The site on the bacterial ferric uptake regulation protein posed a problem of mixed chemistry: exposed prolines and tyrosines lay beside arginines and acidic residues, so a binder had to cover nonpolar surface while accommodating both kinds of charge.

Target sequence: MNNSDIAFQPEHDHSRCITQALKDAAELCSSRQQRLTPVRELVLQLIWQSHKPLGAYDILPALAKAGFNSAPPTVYRALDFLQEQGLVHRIASLNAFIGCSHPEHQCNNTFLICTRCHSAVELESASVSKAIKASAKAVGFNVESEMLEVAGICPNCQQEDNTP

Starting minibinder, 85 residues: NPDAERREELLEMFRQFLEDALRLAERFGSDELYEAYYRFARLLEEAARRNASPKAIDDLIYNMYEFLKPYYRLDGDDDEEEEEQ

Structure prediction before any mutation:
């Protein structure tokens, strides 16, 4: 291994951020006259702790293990609530959900997705957004929203390809 | 076989949504829901017959949930997850 290897890692430290982020999420929901119920909170926690986007199939067993009697519709309704609050983002190509880093602002809309391990990170890049808006303006298109899913191979999966 | 086990679990999830679609159709007396129930039931049987991938079944479940979502709101099921006592 050389010193220039760069591991693909999410921007946030999962363990240190999660407790405060959950408190902030509960306060945000409360300010909107909404409740972050125990089921909704656990679903959000599972998504934020994960390096990969999670779908309902991944979430159901974890809810059962935590003692919730959750049927599939309950999980989908929790995901729908969290998405409406801007706390999670659906990755359409995977039909799975990833945590939003800045719920008080609209989530940044660029995601890097590994096609091998399905790990994903949100990429905040003003230069990419600026280039999209400039290109759209040049043809008279008014950008109302952007959503970019960028598929590729993460550093960990590249390392596995190169390991003797 | 992990893929076969995952596929069967997703098919069972799909069946649970179909049961809800029929229940909601009966509760609201909705021809639209009955028509959707029969459409999704055919999609489930086709997916099982063709040995559809887990991803394909998962996509069908999501589409069915999106269709049922407003009817779940009318039914009041959103409050079930708050029963803790």
């Amino acid at each position: 291994m050389n010193n220039s290897d760069i591991a693909f890692q999410p921007e946030h430290d999962h363990s240190r951020c999660i407790t405060q982020a959950l408190k902030d999420a509960a306060e945000l929901c409360s300010s909107r006259q909404q409740r972050l119920t125990p089921v909704r909170e656990l679903v959000l926690q599972l998504i934020w702790q994960s390096h990969k986007p999670l779908g309902a199939y991944d979430i159901l067993p974890a809810l059962a293990k935590a003692g919730f009697n959750s049927a599939p519709p309950t999980v989908y309704r929790a995901l729908d609530f969290l998405q409406e609050q801007g706390l999670v983002h659906r990755i359409a190509s995977l039909n799975a959900f990833i945590g939003c880093s800045h719920p008080e602002h609209q989530c940044n809309n660029t995601f890097l997705i590994c096609t091998r391990c399905h790990s994903a990170v949100e990429l905040e890049s003003a230069s990419v957004s600026k280039a999209i808006k400039a290109s759209a303006k040049a043809v008279g298109f008014n950008v109302e929203s952007e959503m970019l899913e960028v598929a590729g191979i993460c550093p960990n999966c590249q390392q596995e390809d190169n390991t003797p | 076989n992990p893929d076969a086990e995952r596929r069967e679990e997703l098919l069972e999830m799909f069946r649970q949504f179909l049961e809800d679609a029929l229940r909601l159709a009966e509760r609201f007396g909705s021809d639209e829901l009955y028509e959707a129930y029969y459409r999704f039931a055919r999609l489930l049987e086709e997916a099982a017959r063709r040995n559809a991938s887990p991803k394909a079944i998962d996509d069908l479940i999501y589409n069915m949930y999106e269709f049922l979502k407003p009817y779940y709101r009318l039914d009041g099921d959103d409050d079930e997850e708050e029963e803790e006592q």

The binder met the target through its first and third helices and an acidic tail. Each mutant was made from the best design so far, called the template. All structures and changes in binding came from computation, not measurement.

## Mutant 1

Tyrosine 72 was mutated to arginine and glutamate 84 to phenylalanine; they had rested against target Pro73 and Pro38, respectively. The mutant was predicted to bind far more weakly and was discarded. Arg72 sat near target Arg77, suggesting charge repulsion, while Phe84 found no lasting partner.

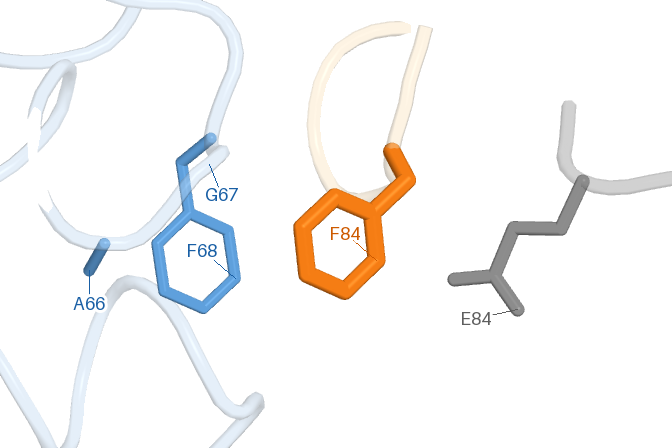
Glutamate 84 (gray, old) to phenylalanine (orange, new), with target Ala66, Gly67 and Phe68 (blue). These views use one predicted model apiece and draw its polar contacts as dashes; some don't hold up in repeat predictions, and the text doesn't count them.

## Mutant 2

Tyrosine 62 was changed to histidine and tyrosine 65 to phenylalanine, both in helix 3. The first had touched target Tyr76, Arg90 and Asn95, the second target Tyr76, Arg77 and Asp80. The pair was predicted to improve binding and entered the template.

In a shifted pose, His62 hydrogen-bonded to target Arg90, Phe65 kept the same neighbors, and binder Asp59 gained a hydrogen bond to target Asn95. Neutral histidine can accept a hydrogen bond from arginine, which may have helped, although neither mutation was tested alone.

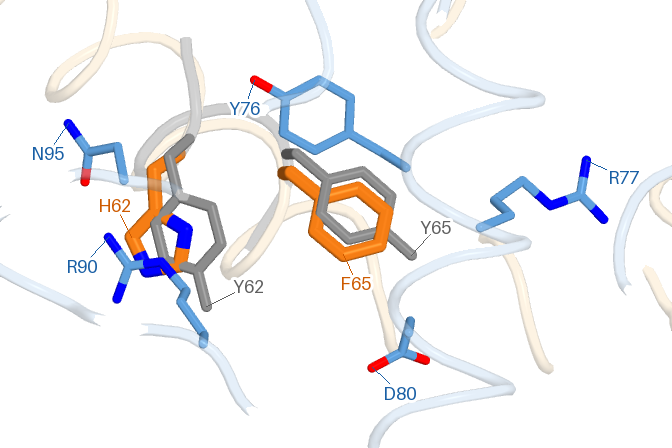
Tyrosine 62 to histidine and tyrosine 65 to phenylalanine, with target Tyr76, Arg77, Asp80, Arg90 and Asn95.

## Mutant 3

Glutamine 16, in helix 1 against target Pro72, was mutated to lysine, and glutamate 80, a tail residue paired with target Arg40, to alanine. Predicted binding was essentially unchanged, and the template stayed. Lys16 still touched the proline while Ala80 disengaged, suggesting that the salt bridge was dispensable.

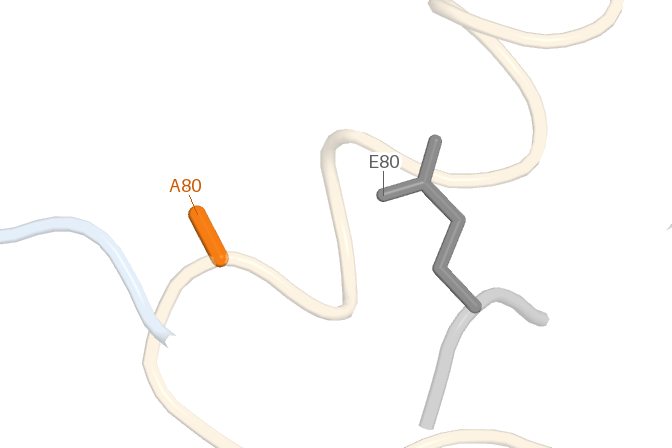
Glutamate 80 to alanine, with no target residue near enough to show.

## Mutant 4

Tyrosine 72, lying against target Pro73 and Arg77, was changed to aspartate, and glutamate 84, grazing the target loop around Phe68, to leucine. This mutant underperformed in silico and was dropped. Asp72 formed a salt bridge with target Arg77 but left the proline, Leu84 made no stable contact, and binder His62 lost its hydrogen bond. A complementary charge perhaps could not replace the ring's packing.

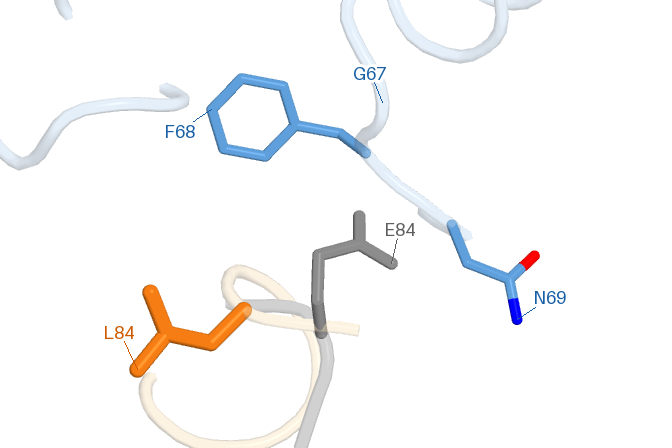
Glutamate 84 to leucine, with target Gly67, Phe68 and Asn69.

## Mutant 5

Leucine 10, in helix 1 without a regular target partner, was mutated to glutamate, and aspartate 58, in helix 3 against target Asn95, to serine. The mutant was predicted to bind more tightly and became the template. Ser58 hydrogen-bonded to that asparagine, and Glu10 brushed target Tyr57. A small hydroxyl may have suited the amide better than a carboxylate did, but either mutation could have been responsible.

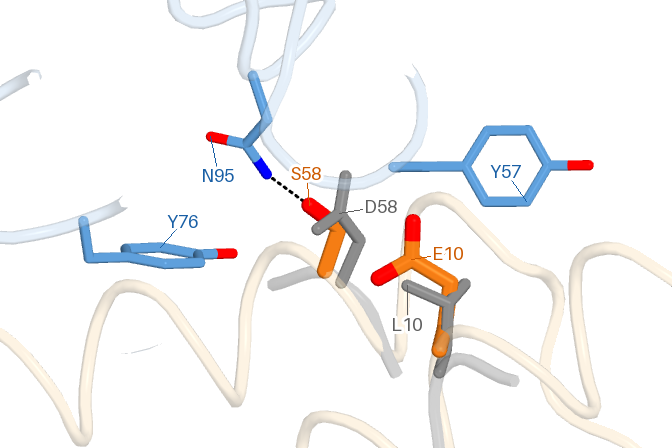
Aspartate 58 to serine and leucine 10 to glutamate, with target Tyr57, Tyr76 and Asn95.

## Mutant 6

Methionine 13 was changed to tryptophan and phenylalanine 65 to methionine. Met13, in helix 1, had nestled among target Ala56, Tyr57, Leu60 and Pro72, and Phe65 against target Tyr76, Arg77 and Asp80. By the model, the mutant was much less likely to bind, and it was set aside. Both replacements kept those partners, so the contacts explained little; tryptophan's bulk or the missing ring at 65 may have spoiled the fit.

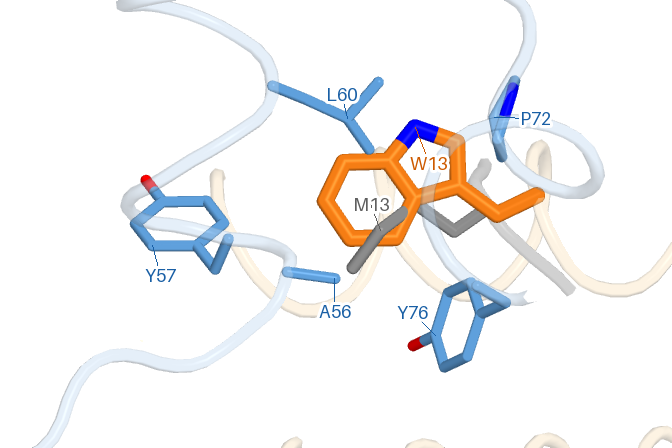
Methionine 13 to tryptophan, with target Ala56, Tyr57, Leu60, Pro72 and Tyr76.

## Mutant 7

Lysine 55, in helix 3 along target Ser93, Leu94 and Asn95, was mutated to leucine, and glutamate 82, a tail residue skimming the target, to aspartate. The mutant performed about as well in silico as the template, which was retained. Leu55 still met target Ser93 and Leu94, and Asp82 grazed target Thr37. The lysine's charge seemed unnecessary.

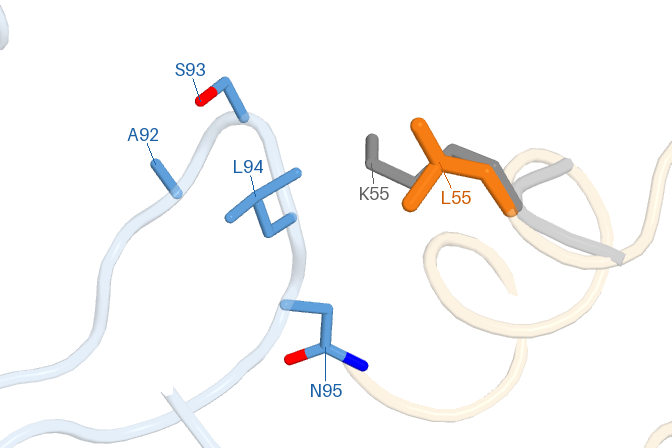
Lysine 55 to leucine, with target Ala92, Ser93, Leu94 and Asn95.

## Mutant 8

Lysine 55, beside the same target loop, was again changed to leucine, now with the unengaged tail residue glutamate 83 changed to proline. Predicted binding held level, and neither mutation was kept. Leu55 touched target Leu94 and Pro83 reached target Phe68, an added tail contact that apparently mattered little.

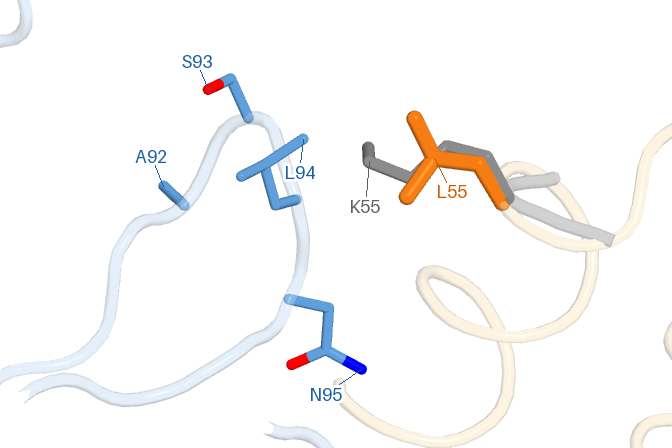
Lysine 55 to leucine, beside the target loop from Ala92 to Asn95.

## Mutant 9

Glutamate 10, at the edge of target Tyr57, and phenylalanine 65, against target Tyr76, Arg77 and Asp80, were each mutated to asparagine. The combination was predicted to impair binding and was rejected. Asn10 remained peripheral, while Asn65 hydrogen-bonded to target Asp80 but no longer touched target Arg77. A small amide was probably a poor substitute for a broad nonpolar ring.

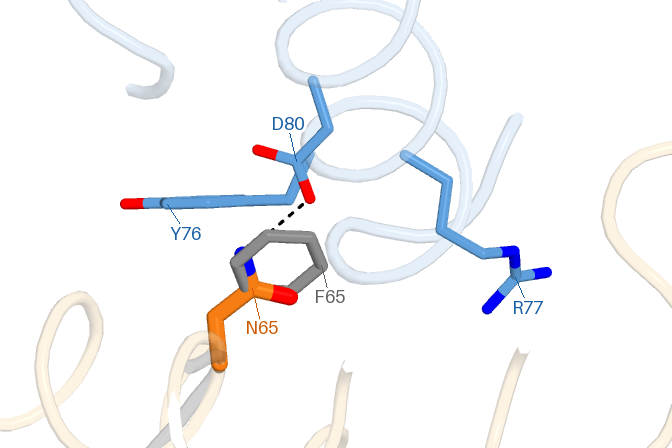
Phenylalanine 65 to asparagine, with target Tyr76, Arg77 and Asp80.

## Mutant 10

Glutamate 9, in helix 1 against target Tyr57, was changed to threonine, and aspartate 77, in the tail with a backbone hydrogen bond to target Arg77, to glutamate. The model found binding about equally likely, so the template stood. Thr9 preserved the tyrosine contact and Glu77 came away, suggesting that the tail's hydrogen bond contributed little.

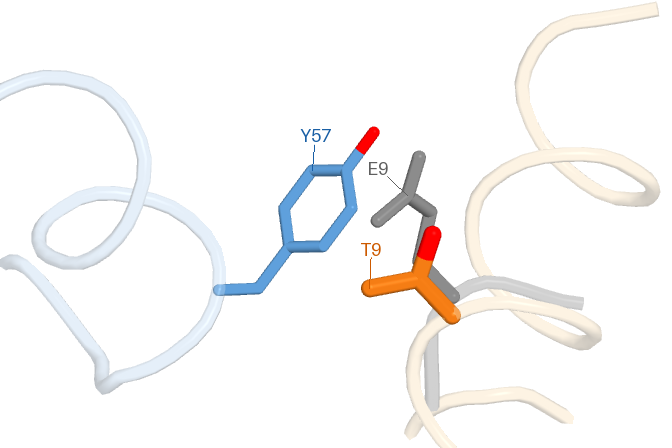
Glutamate 9 to threonine, with target Tyr57.

## Mutant 11

Aspartate 59, in helix 3 and hydrogen-bonded to target Asn95, was mutated to phenylalanine, and aspartate 78, in the tail brushing target Arg40 and Arg77, to leucine. No appreciable change in binding was predicted, and neither was adopted. Phe59 lay across target Ala92, Ser93 and Asn95, and Leu78 against target Arg77. New packing may have merely offset the lost hydrogen bond and the packing surrendered by binder Lys55.

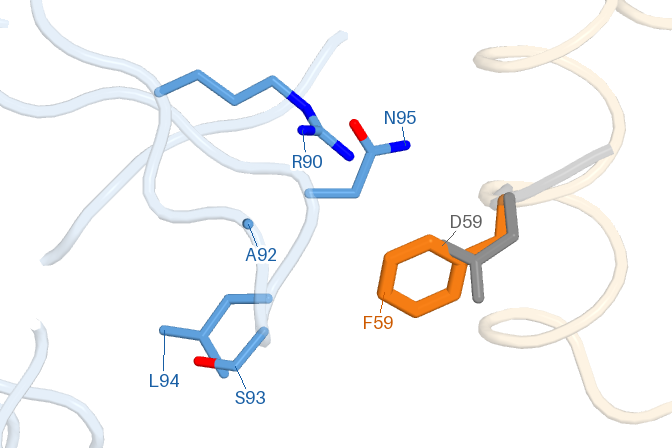
Aspartate 59 to phenylalanine, with target Arg90 and Ala92 through Asn95.

## Mutant 12

Phenylalanine 65, covering target Tyr76, Arg77 and Asp80, and leucine 68, a helix 3 residue without persistent target contact, were both changed to methionine. The mutant underperformed greatly in silico and was discarded. Met65 lost touch with target Asp80, and Met68 stayed off the interface. This again pointed to the ring at 65, although an effect of Met68 on the binder's fold could not be excluded.

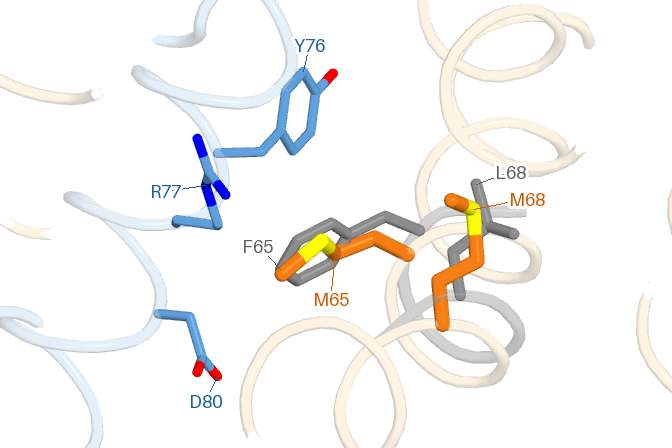
Phenylalanine 65 and leucine 68 to methionine, with target Tyr76, Arg77 and Asp80.

## Mutant 13

Glutamate 10, lightly touching target Tyr57, was mutated to glutamine, and arginine 73, in helix 3 and salt-bridged to target Asp80 and Glu84, to serine. This design was predicted to bind more weakly, so the template remained. Neither new residue engaged the target. Losing the positive charge opposite the acidic patch was the likeliest cause, though position 10 may have contributed.

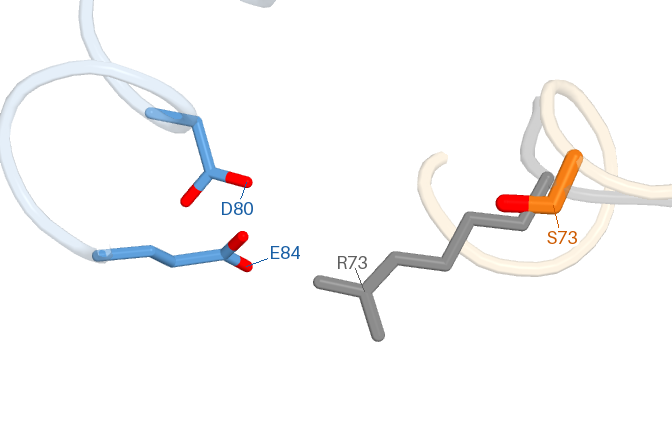
Arginine 73 to serine, with target Asp80 and Glu84.

## Mutant 14

In the tail, aspartate 78, just reaching target Arg40 and Arg77, was changed to serine, and glutamate 80, by now unpaired, to lysine. The mutant roughly matched the template in silico and did not replace it. Ser78 grazed target Arg77 and Lys80 stayed free, which probably explained why charge reversal was tolerated.

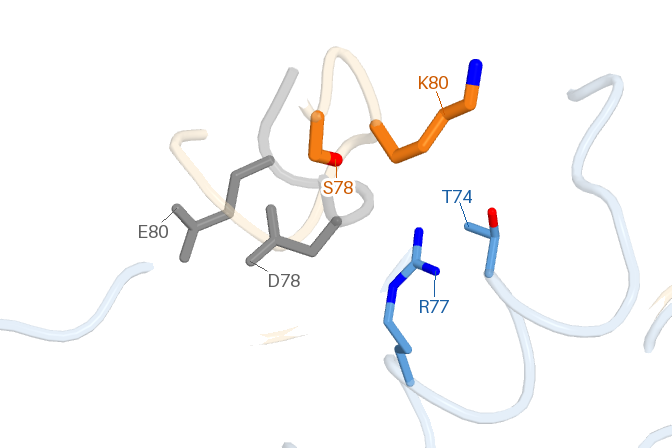
Aspartate 78 to serine and glutamate 80 to lysine, with target Thr74 and Arg77.

## Mutant 15

Arginine 6, in helix 1 against target Tyr57, was mutated to glutamine, and glutamate 82, in faint contact with target Val39, Phe68, Ser70 and Thr74, to methionine. Binding was predicted to be similar, and the template was kept. Gln6 maintained the tyrosine contact, which apparently needed no charge, while Met82 settled nowhere on the target.

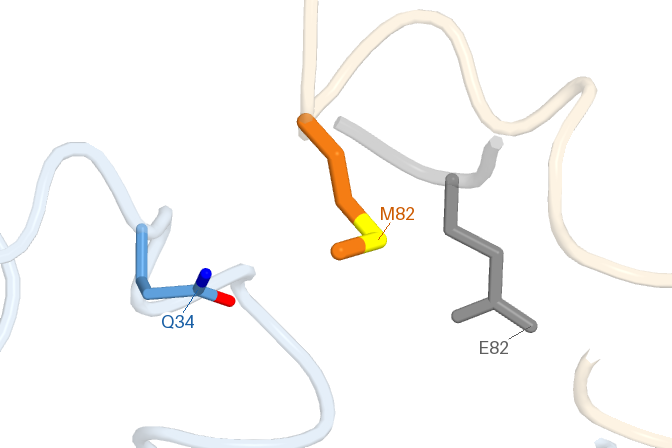
Glutamate 82 to methionine, with target Gln34.

## Mutant 16

Aspartate 77, linked to target Arg77 by a backbone hydrogen bond, was changed to leucine, and the unengaged glutamate 81 to aspartate. The mutant was about as likely to bind, by the model, and was not carried forward. Leu77 only skimmed that arginine while Asp81 formed a salt bridge with it, possibly an even exchange within the tail.

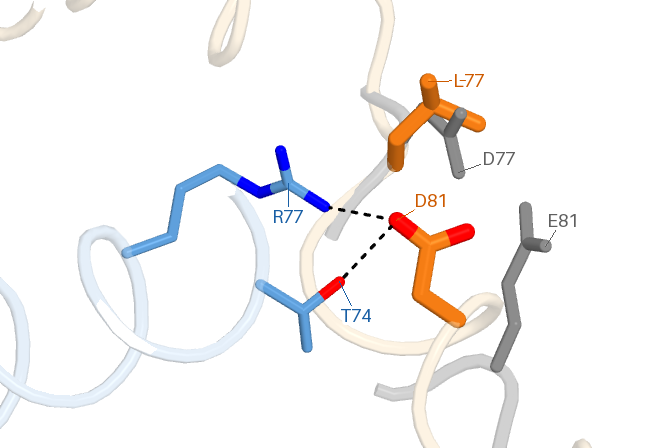
Aspartate 77 to leucine and glutamate 81 to aspartate, with target Thr74 and Arg77.

## What the predictions favored

The best design was mutant 5, which carried Glu10, Ser58, His62 and Phe65. It far outperformed the starting binder in silico, with a confidently modelled interface.

Final sequence: NPDAERREEELEMFRQFLEDALRLAERFGSDELYEAYYRFARLLEEAARRNASPKAISDLIHNMFEFLKPYYRLDGDDDEEEEEQ

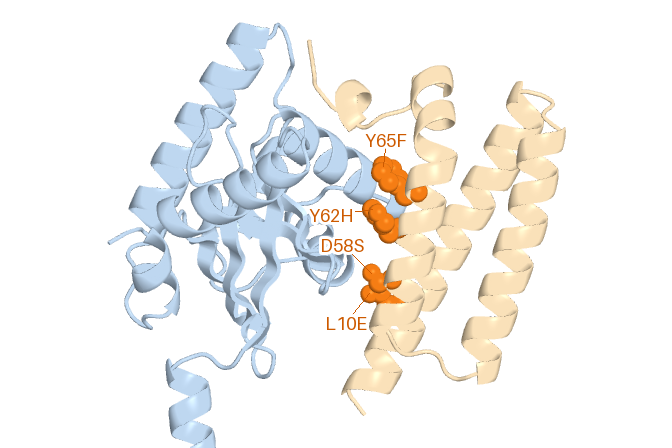
The final complex, with the target pale blue, the binder pale orange and side chains differing from the start as orange spheres.

The predictions favored a nonpolar center with polar edges. In helix 1, Met13 and the untested Phe17 covered the target surface around Leu60, Pro72 and Pro73. In helix 3, the preferred side chains were an aromatic ring at 65 against target Tyr76, tyrosine at 72 against target Pro73, and a positive charge at 73 facing target Asp80 and Glu84. His62 and Ser58 supplied hydrogen bonds to target Arg90 and Asn95, respectively. Because mutations came in pairs, these assignments remained inferences.

The models disfavored designs with methionine or asparagine at 65, either charge at 72, serine at 73 or tryptophan at 13. Amides at 10, methionine at 68 and nonpolar residues at 84 appeared only in those same designs and so remained suspect. The substitutions tried at binder positions 6, 9, 16, 55 and 59, and elsewhere in the tail, made little difference to predicted binding.